Tuning a nanobody against a DUF2922 protein

The starting design is a 122-residue nanobody that sits against a largely helical face of a DUF2922 domain-containing protein from Eubacteriales.

Target: MMKRLQMKFKCEDGKAYNMSLQNPKDGILAKDVKDAFNTILEKKLIVNKDGSEVNALEGAKIITTTTEVLF

Starting design: DVQLVESGGGSVQAGGSLRLSCAASGRTSSILIMAWFRQAPGKEREFVVAIILFLDFISYADSVKGRFTISVDNAKDTVYLQMNSLKPEDTAVYYCAAYVRREGSSRLDEYWGLGTQVTVSS

Structure prediction before any mutation:
Amino acid sequence: MMKRLQMKFKCEDGKAYNMSLQNPKDGILAKDVKDAFNTILEKKLIVNKDGSEVNALEGAKIITTTTEVLF
Amino acid sequence: DVQLVESGGGSVQAGGSLRLSCAASGRTSSILIMAWFRQAPGKEREFVVAIILFLDFISYADSVKGRFTISVDNAKDTVYLQMNSLKPEDTAVYYCAAYVRREGSSRLDEYWGLGTQVTVSS
């Protein structure tokens, strides 16, 4: 069973930026994700990519992939 | 309430290594983010690295990327900063910070340690 957290950010130029993180912990709370990333952005605890500043976290989802080997 | 105690600072020659520790106590299960900052004499406090403890998210300042590595004890009460290839410009007081879940609010509470001195001689 593989899990990843996909997040959609809005940049200052109005474009979307997507980020994927592997192996998030079980039982992640939506509020904690929202509050943590809002703090990261507000406190400038992230290096802006290619000069485009990330303004907001717009969405987040957990994607779970299961592989069953039949033979 | 969260208390942070830094340790591991000291003096080293350029090119050397140090490992800082930040031990957290109190409401440690509510800590969402741990971070390191530094402040050299006469300068403003500078971001070094942050980690979101419940995700595989780490953000390093460009000035330390590739030289510094943050890690977390399995118990999640202590974070470490491995500092390699140290330069005189890394000389500063290094502060540990924690950003803690606040009930009924979207804002996190911010806690700081007292800092540990790192001195790098040329």

Numbering runs sequentially along each chain, with no antibody scheme. The binder's CDR2 loop lays I52, F54, L55 and F57 on a hydrophobic patch around target L21, A36, F37 and I40, while CDR3 forms salt bridges with target D32, E42 and K43. All structures and outcomes here are computed, not measured in an assay. Each mutant applies swaps to the running best binder, initially this design.

The first mutant is Y99->Q, replacing a CDR3 tyrosine that rests on target T39, K43 and L45. Is it predicted to at least match the running best?

Result: No, it falls far short. No reliable pose emerges, suggesting that glutamine cannot replace the ring's broad packing surface.

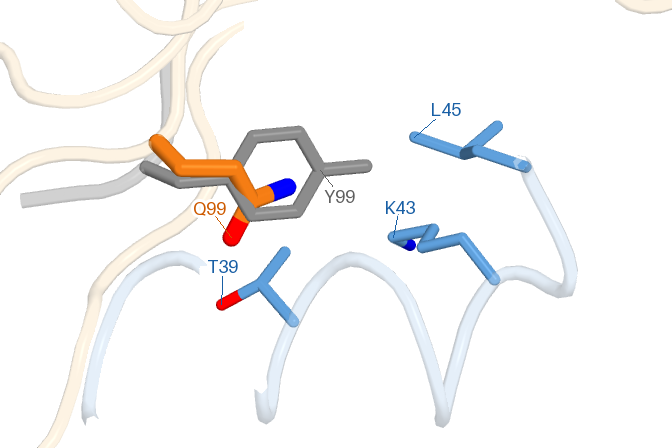
Y99->Q beside target T39, K43 and L45, with the old side chain gray, the new one orange and target residues blue. Each close-up shows one of several predicted models, with close polar atoms joined by dashes; only those that persist from model to model count as bonds in the text.

Binder F57 lies across target M19, L21, F37, I40 and I46. Would F57->R be worth keeping?

Result: No, predicted binding declines sharply. Arginine retains only target M19, and hydrogen bonds gained elsewhere do not compensate. A charge probably suits this greasy patch poorly.

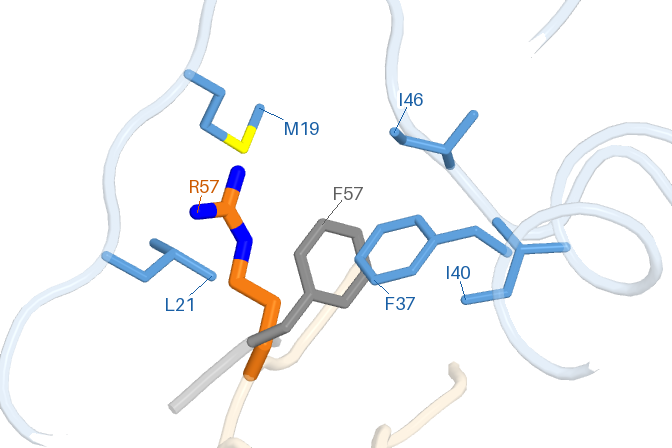
F57->R beside target M19, L21, F37, I40 and I46.

L53->Q + F57->I + L108->F changes the same phenylalanine, plus L53, which grazes target K25, and L108, which rests on target D35 and T39. Which way does predicted affinity move?

Result: Steeply downward. The binder cannot be placed with confidence. Losing the F57 ring may contribute, but the swaps cannot be separated.

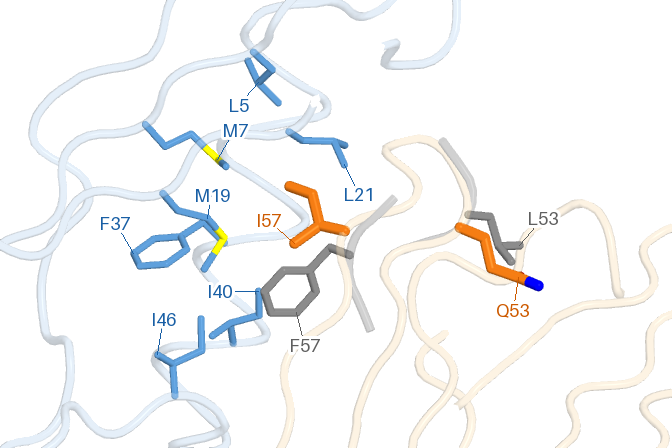
F57->I + L53->Q near target M19, L21, F37 and I40.

In L32->K + L55->P + R107->Y, the old L32 touches target D32, L55 nestles among target L5, L21, P24 and F37, and R107 pairs with target E42. Does this clear the bar set by the running best?

Result: No, it is predicted to fall far below, with no dependable pose. Proline may both remove packing and distort CDR2, though it is not tested alone.

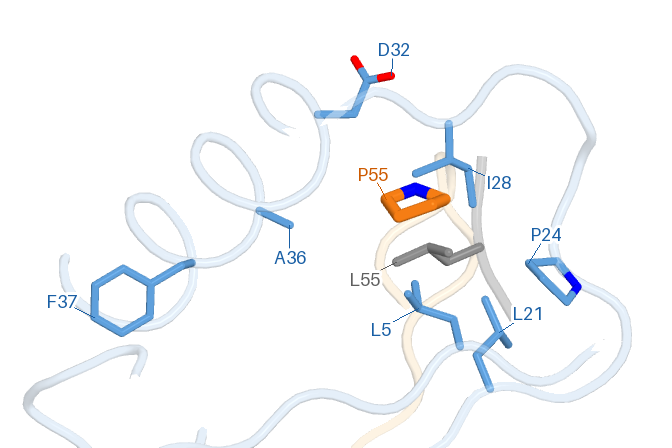
L55->P beside target L5, L21, P24 and F37.

Binder I33 and I52 both contact target A36 and I40, while Y99 covers target T39, K43 and L45. Would I33->Y + I52->M + Y99->F be worth adopting?

Result: No, modelled binding drops heavily, and no clear arrangement emerges. One possibility is that tyrosine at binder position 33 crowds the helix.

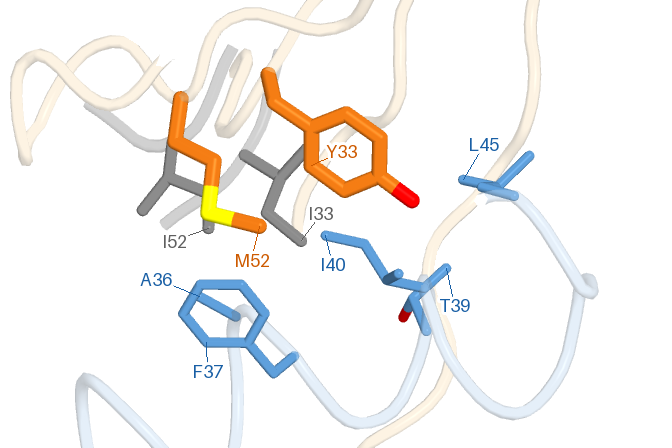
I33->Y + I52->M beside target A36, F37, T39 and I40.

F54->R + L55->I + S106->K replaces a ring lying on target I28, D32, V33 and A36, the leucine against target L21 and F37, and a serine skimming target K31 and D35. Where does computed affinity go?

Result: Downward. Binder I55 keeps similar packing and K106 only brushes the target, but R54 trades the ring's contacts for a backbone hydrogen bond with target K25. That lost packing is a plausible cause.

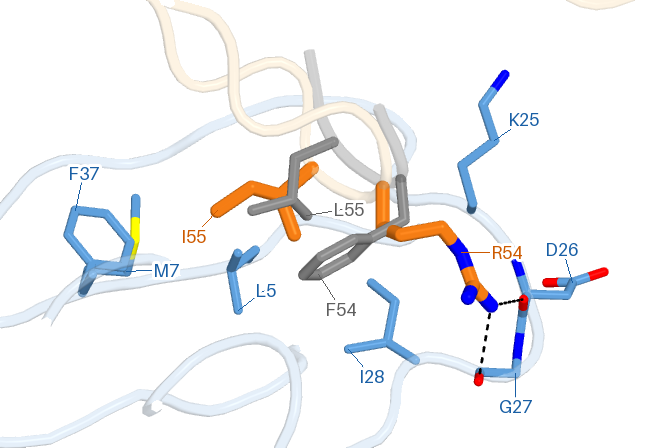
L55->I + F54->R near target L5, K25, I28 and F37.

L55->F + S106->K + R107->Y changes that same leucine and serine, along with the arginine paired with target E42. Is it expected to hold level with the running best?

Result: No, it falls short. Binder F55 still meets target L5, L21 and F37, and K106 and Y107 reach target N38. However, binder I33, I52 and F54 each lose a helix contact, perhaps because the added bulk shifts the fit.

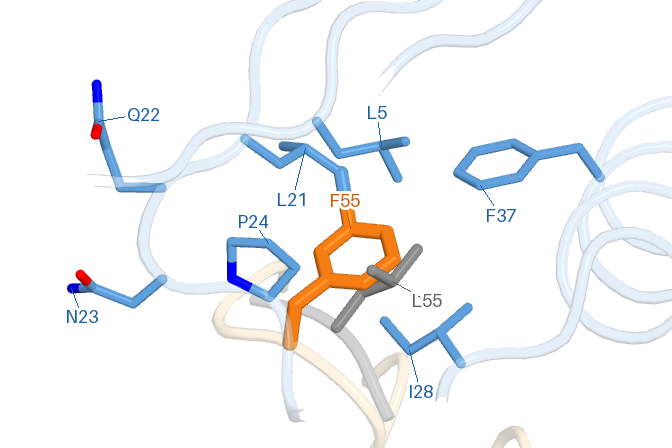
L55->F beside target L5, L21, P24 and F37.

I33->L + F54->L + F57->Y alters the isoleucine on target A36, T39 and I40, and both CDR2 rings on the hydrophobic patch. Is it worth keeping?

Result: No, predicted binding declines greatly. Binder L33 and Y57 keep their predecessors' contacts, while L54 gives up packing for a backbone hydrogen bond with target K25. Losing the F54 ring may be responsible, as may burying the new hydroxyl.

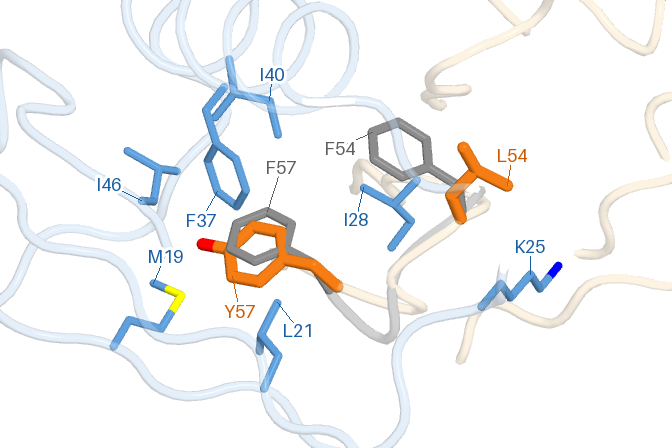
F57->Y + F54->L near target M19, L21, K25, I28 and F37.

Binder S59, in CDR2, hydrogen bonds to the backbone of target L45. In which direction does S59->L move predicted affinity?

Result: Upward, making this the running best. Leucine lies against target K43 and L45. Its nonpolar surface apparently outweighs the lost hydrogen bond and some packing surrendered by neighbours.

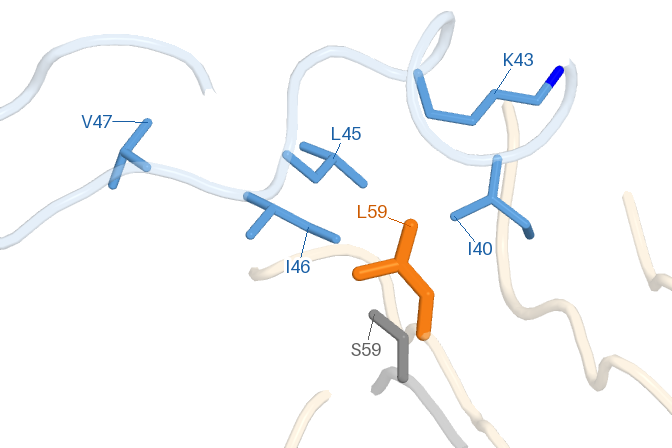
S59->L beside target K43, L45 and I46.

With L59 in place, I33->V trims the CDR1 residue touching target A36, T39 and I40. Is it at least as good as the running best?

Result: Yes, the prediction roughly matches, though the swap is not carried forward. Valine reaches only target A36, so the other contacts seem dispensable, or are offset by new packing elsewhere.

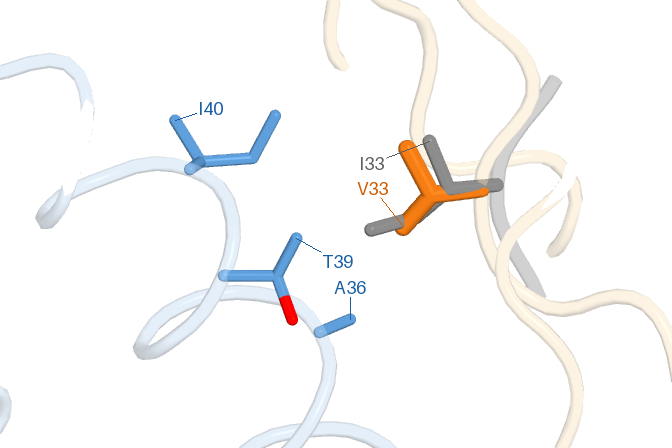
I33->V beside target A36, T39 and I40.

In the running best, binder L32 touches target D32, Y99 rests on target T39, and the S105 backbone hydrogen bonds to target K31. Would L32->M + Y99->W + S105->Y be worth adopting?

Result: Yes, predicted binding improves, and all three swaps join the running best. Binder M32 stays on target D32, W99 spans target T39 and K43, and Y105 makes only glancing contact. The larger ring at 99 may help, but no mutant isolates it.

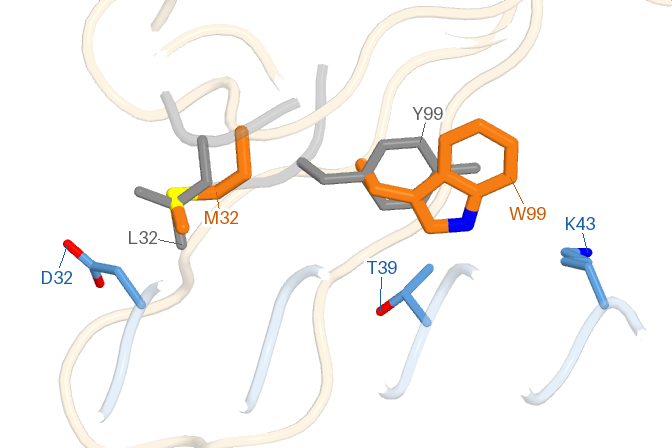
Y99->W + L32->M beside target D32, T39 and K43.

R107->T replaces the CDR3 arginine that forms a salt bridge with target E42. Which way does modelled affinity move?

Result: It stays about level, and the running best keeps R107. Threonine finds no lasting contact, so the bridge probably adds little, as is common for surface charge pairs.

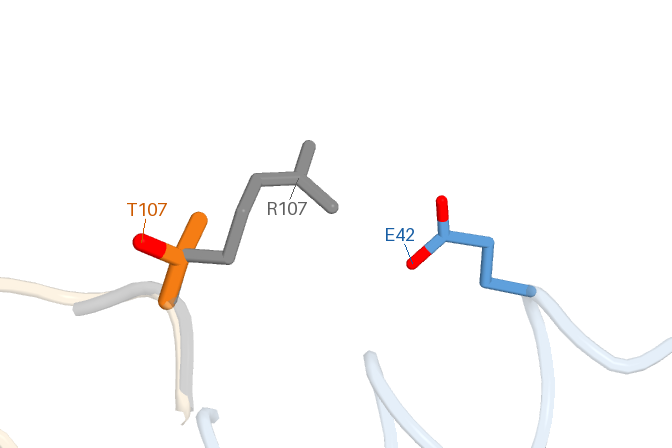
R107->T beside target E42.

F54->L + L59->R + L108->F changes the ring on target I28, D32, V33 and A36, the leucine now on target L45 and I46, and the leucine on target D35. Does it measure up to the running best?

Result: No, it is predicted to fall far short, without a trustworthy pose. Removing a ring and putting charge beside hydrophobic residues could both hurt.

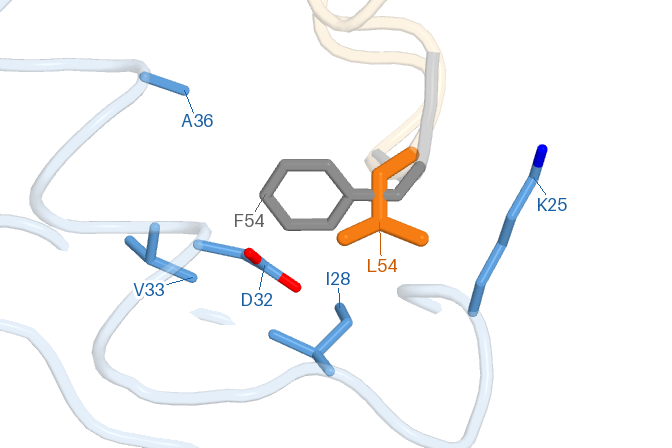
F54->L beside target I28, D32, V33 and A36.

Binder A50 scarcely reaches target I40, F54 covers the site around target V33, and S106 now hydrogen bonds to target K31. Would A50->Y + F54->I + S106->G earn its place?

Result: No, computed binding weakens markedly. Binder Y50 meets target I40 and L45, but I54 holds only target D32, G106 loses the hydrogen bond, and L59 leaves target L45. The new packing seemingly cannot repay those losses.

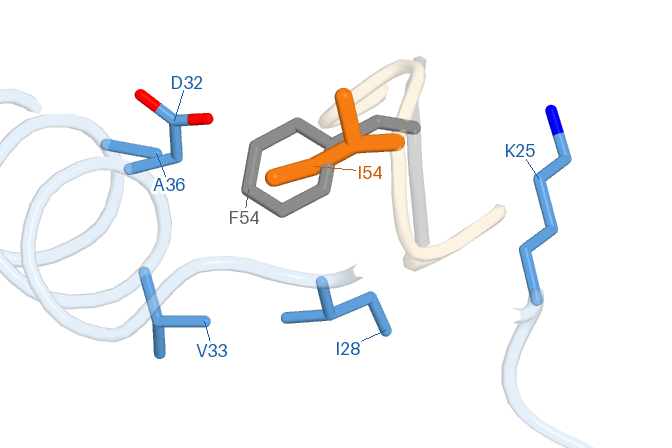
F54->I beside target I28, D32, V33 and A36.

I33->M + F57->I + S106->K replaces the isoleucine on the target helix, the ring on target M19, L21 and F37, and the serine bonded to target K31. Where does predicted affinity head?

Result: Downward. Binder M33 preserves the helix contacts, but K106 loses the bond, and both I57 and L55 let go of target F37. Looser CDR2 packing is a likely contributor.

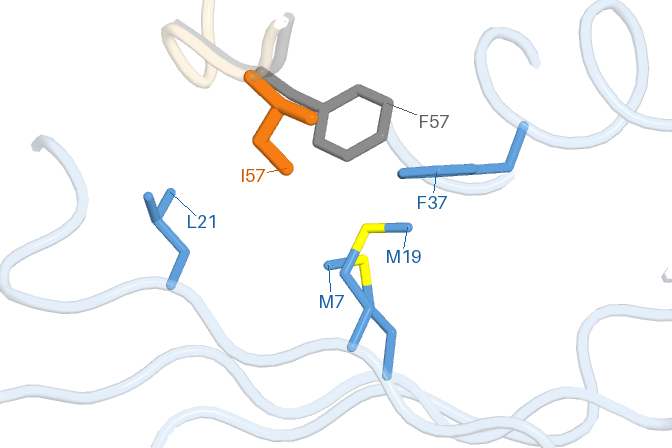
F57->I beside target M19, L21 and F37.

Binder R101 forms salt bridges with target D32 and D35, close to the like charge of target K31. Can R101->K equal the running best?

Result: Yes, it is predicted to be about even, and R101 stays. Lysine keeps only the bridge to target D32, and binder S106 loses its hydrogen bond. A positive charge near that aspartate may be sufficient.

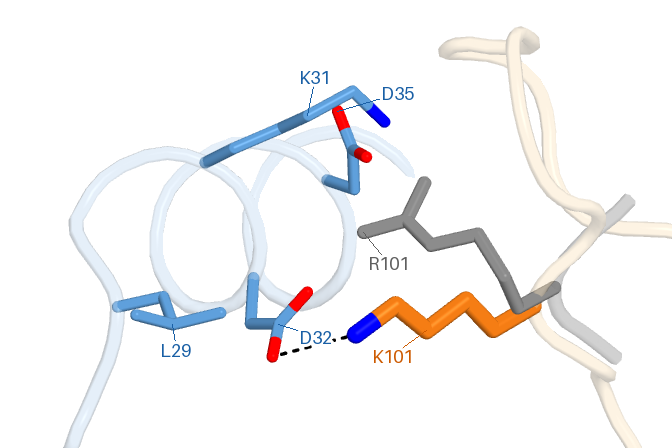
R101->K beside target K31, D32 and D35.

The overall best is L32->M + S59->L + Y99->W + S105->Y, predicted to bind far better than the start, with a confidently modelled interface.

Final design: DVQLVESGGGSVQAGGSLRLSCAASGRTSSIMIMAWFRQAPGKEREFVVAIILFLDFILYADSVKGRFTISVDNAKDTVYLQMNSLKPEDTAVYYCAAWVRREGYSRLDEYWGLGTQVTVSS

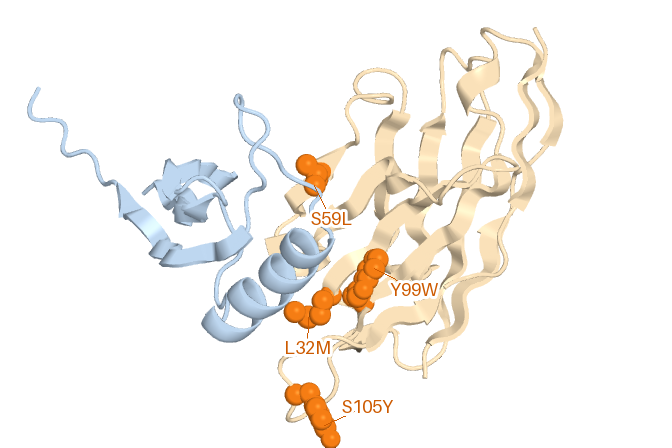
The final complex, with the target pale blue, the binder pale orange and side chains that differ from the start as orange spheres.

The predictions favor a binder that covers the target's hydrophobic patch with I52, F54, L55 and F57, supported by isoleucine or valine at 33. Every mutant replacing F54, L55 or F57 fares worse, although only F57 is changed alone. They also favor leucine at binder position 59, against target L45 and I46, and a large aromatic at 99, over target T39 and K43.

The charged edge looks more forgiving, accepting lysine at binder position 101 and threonine at 107. The changes to avoid are charge or smaller side chains in place of the CDR2 rings, and glutamine at 99. New polar contacts with target K25 appear only in mutants predicted to bind worse, so they look like a poor trade for hydrophobic packing.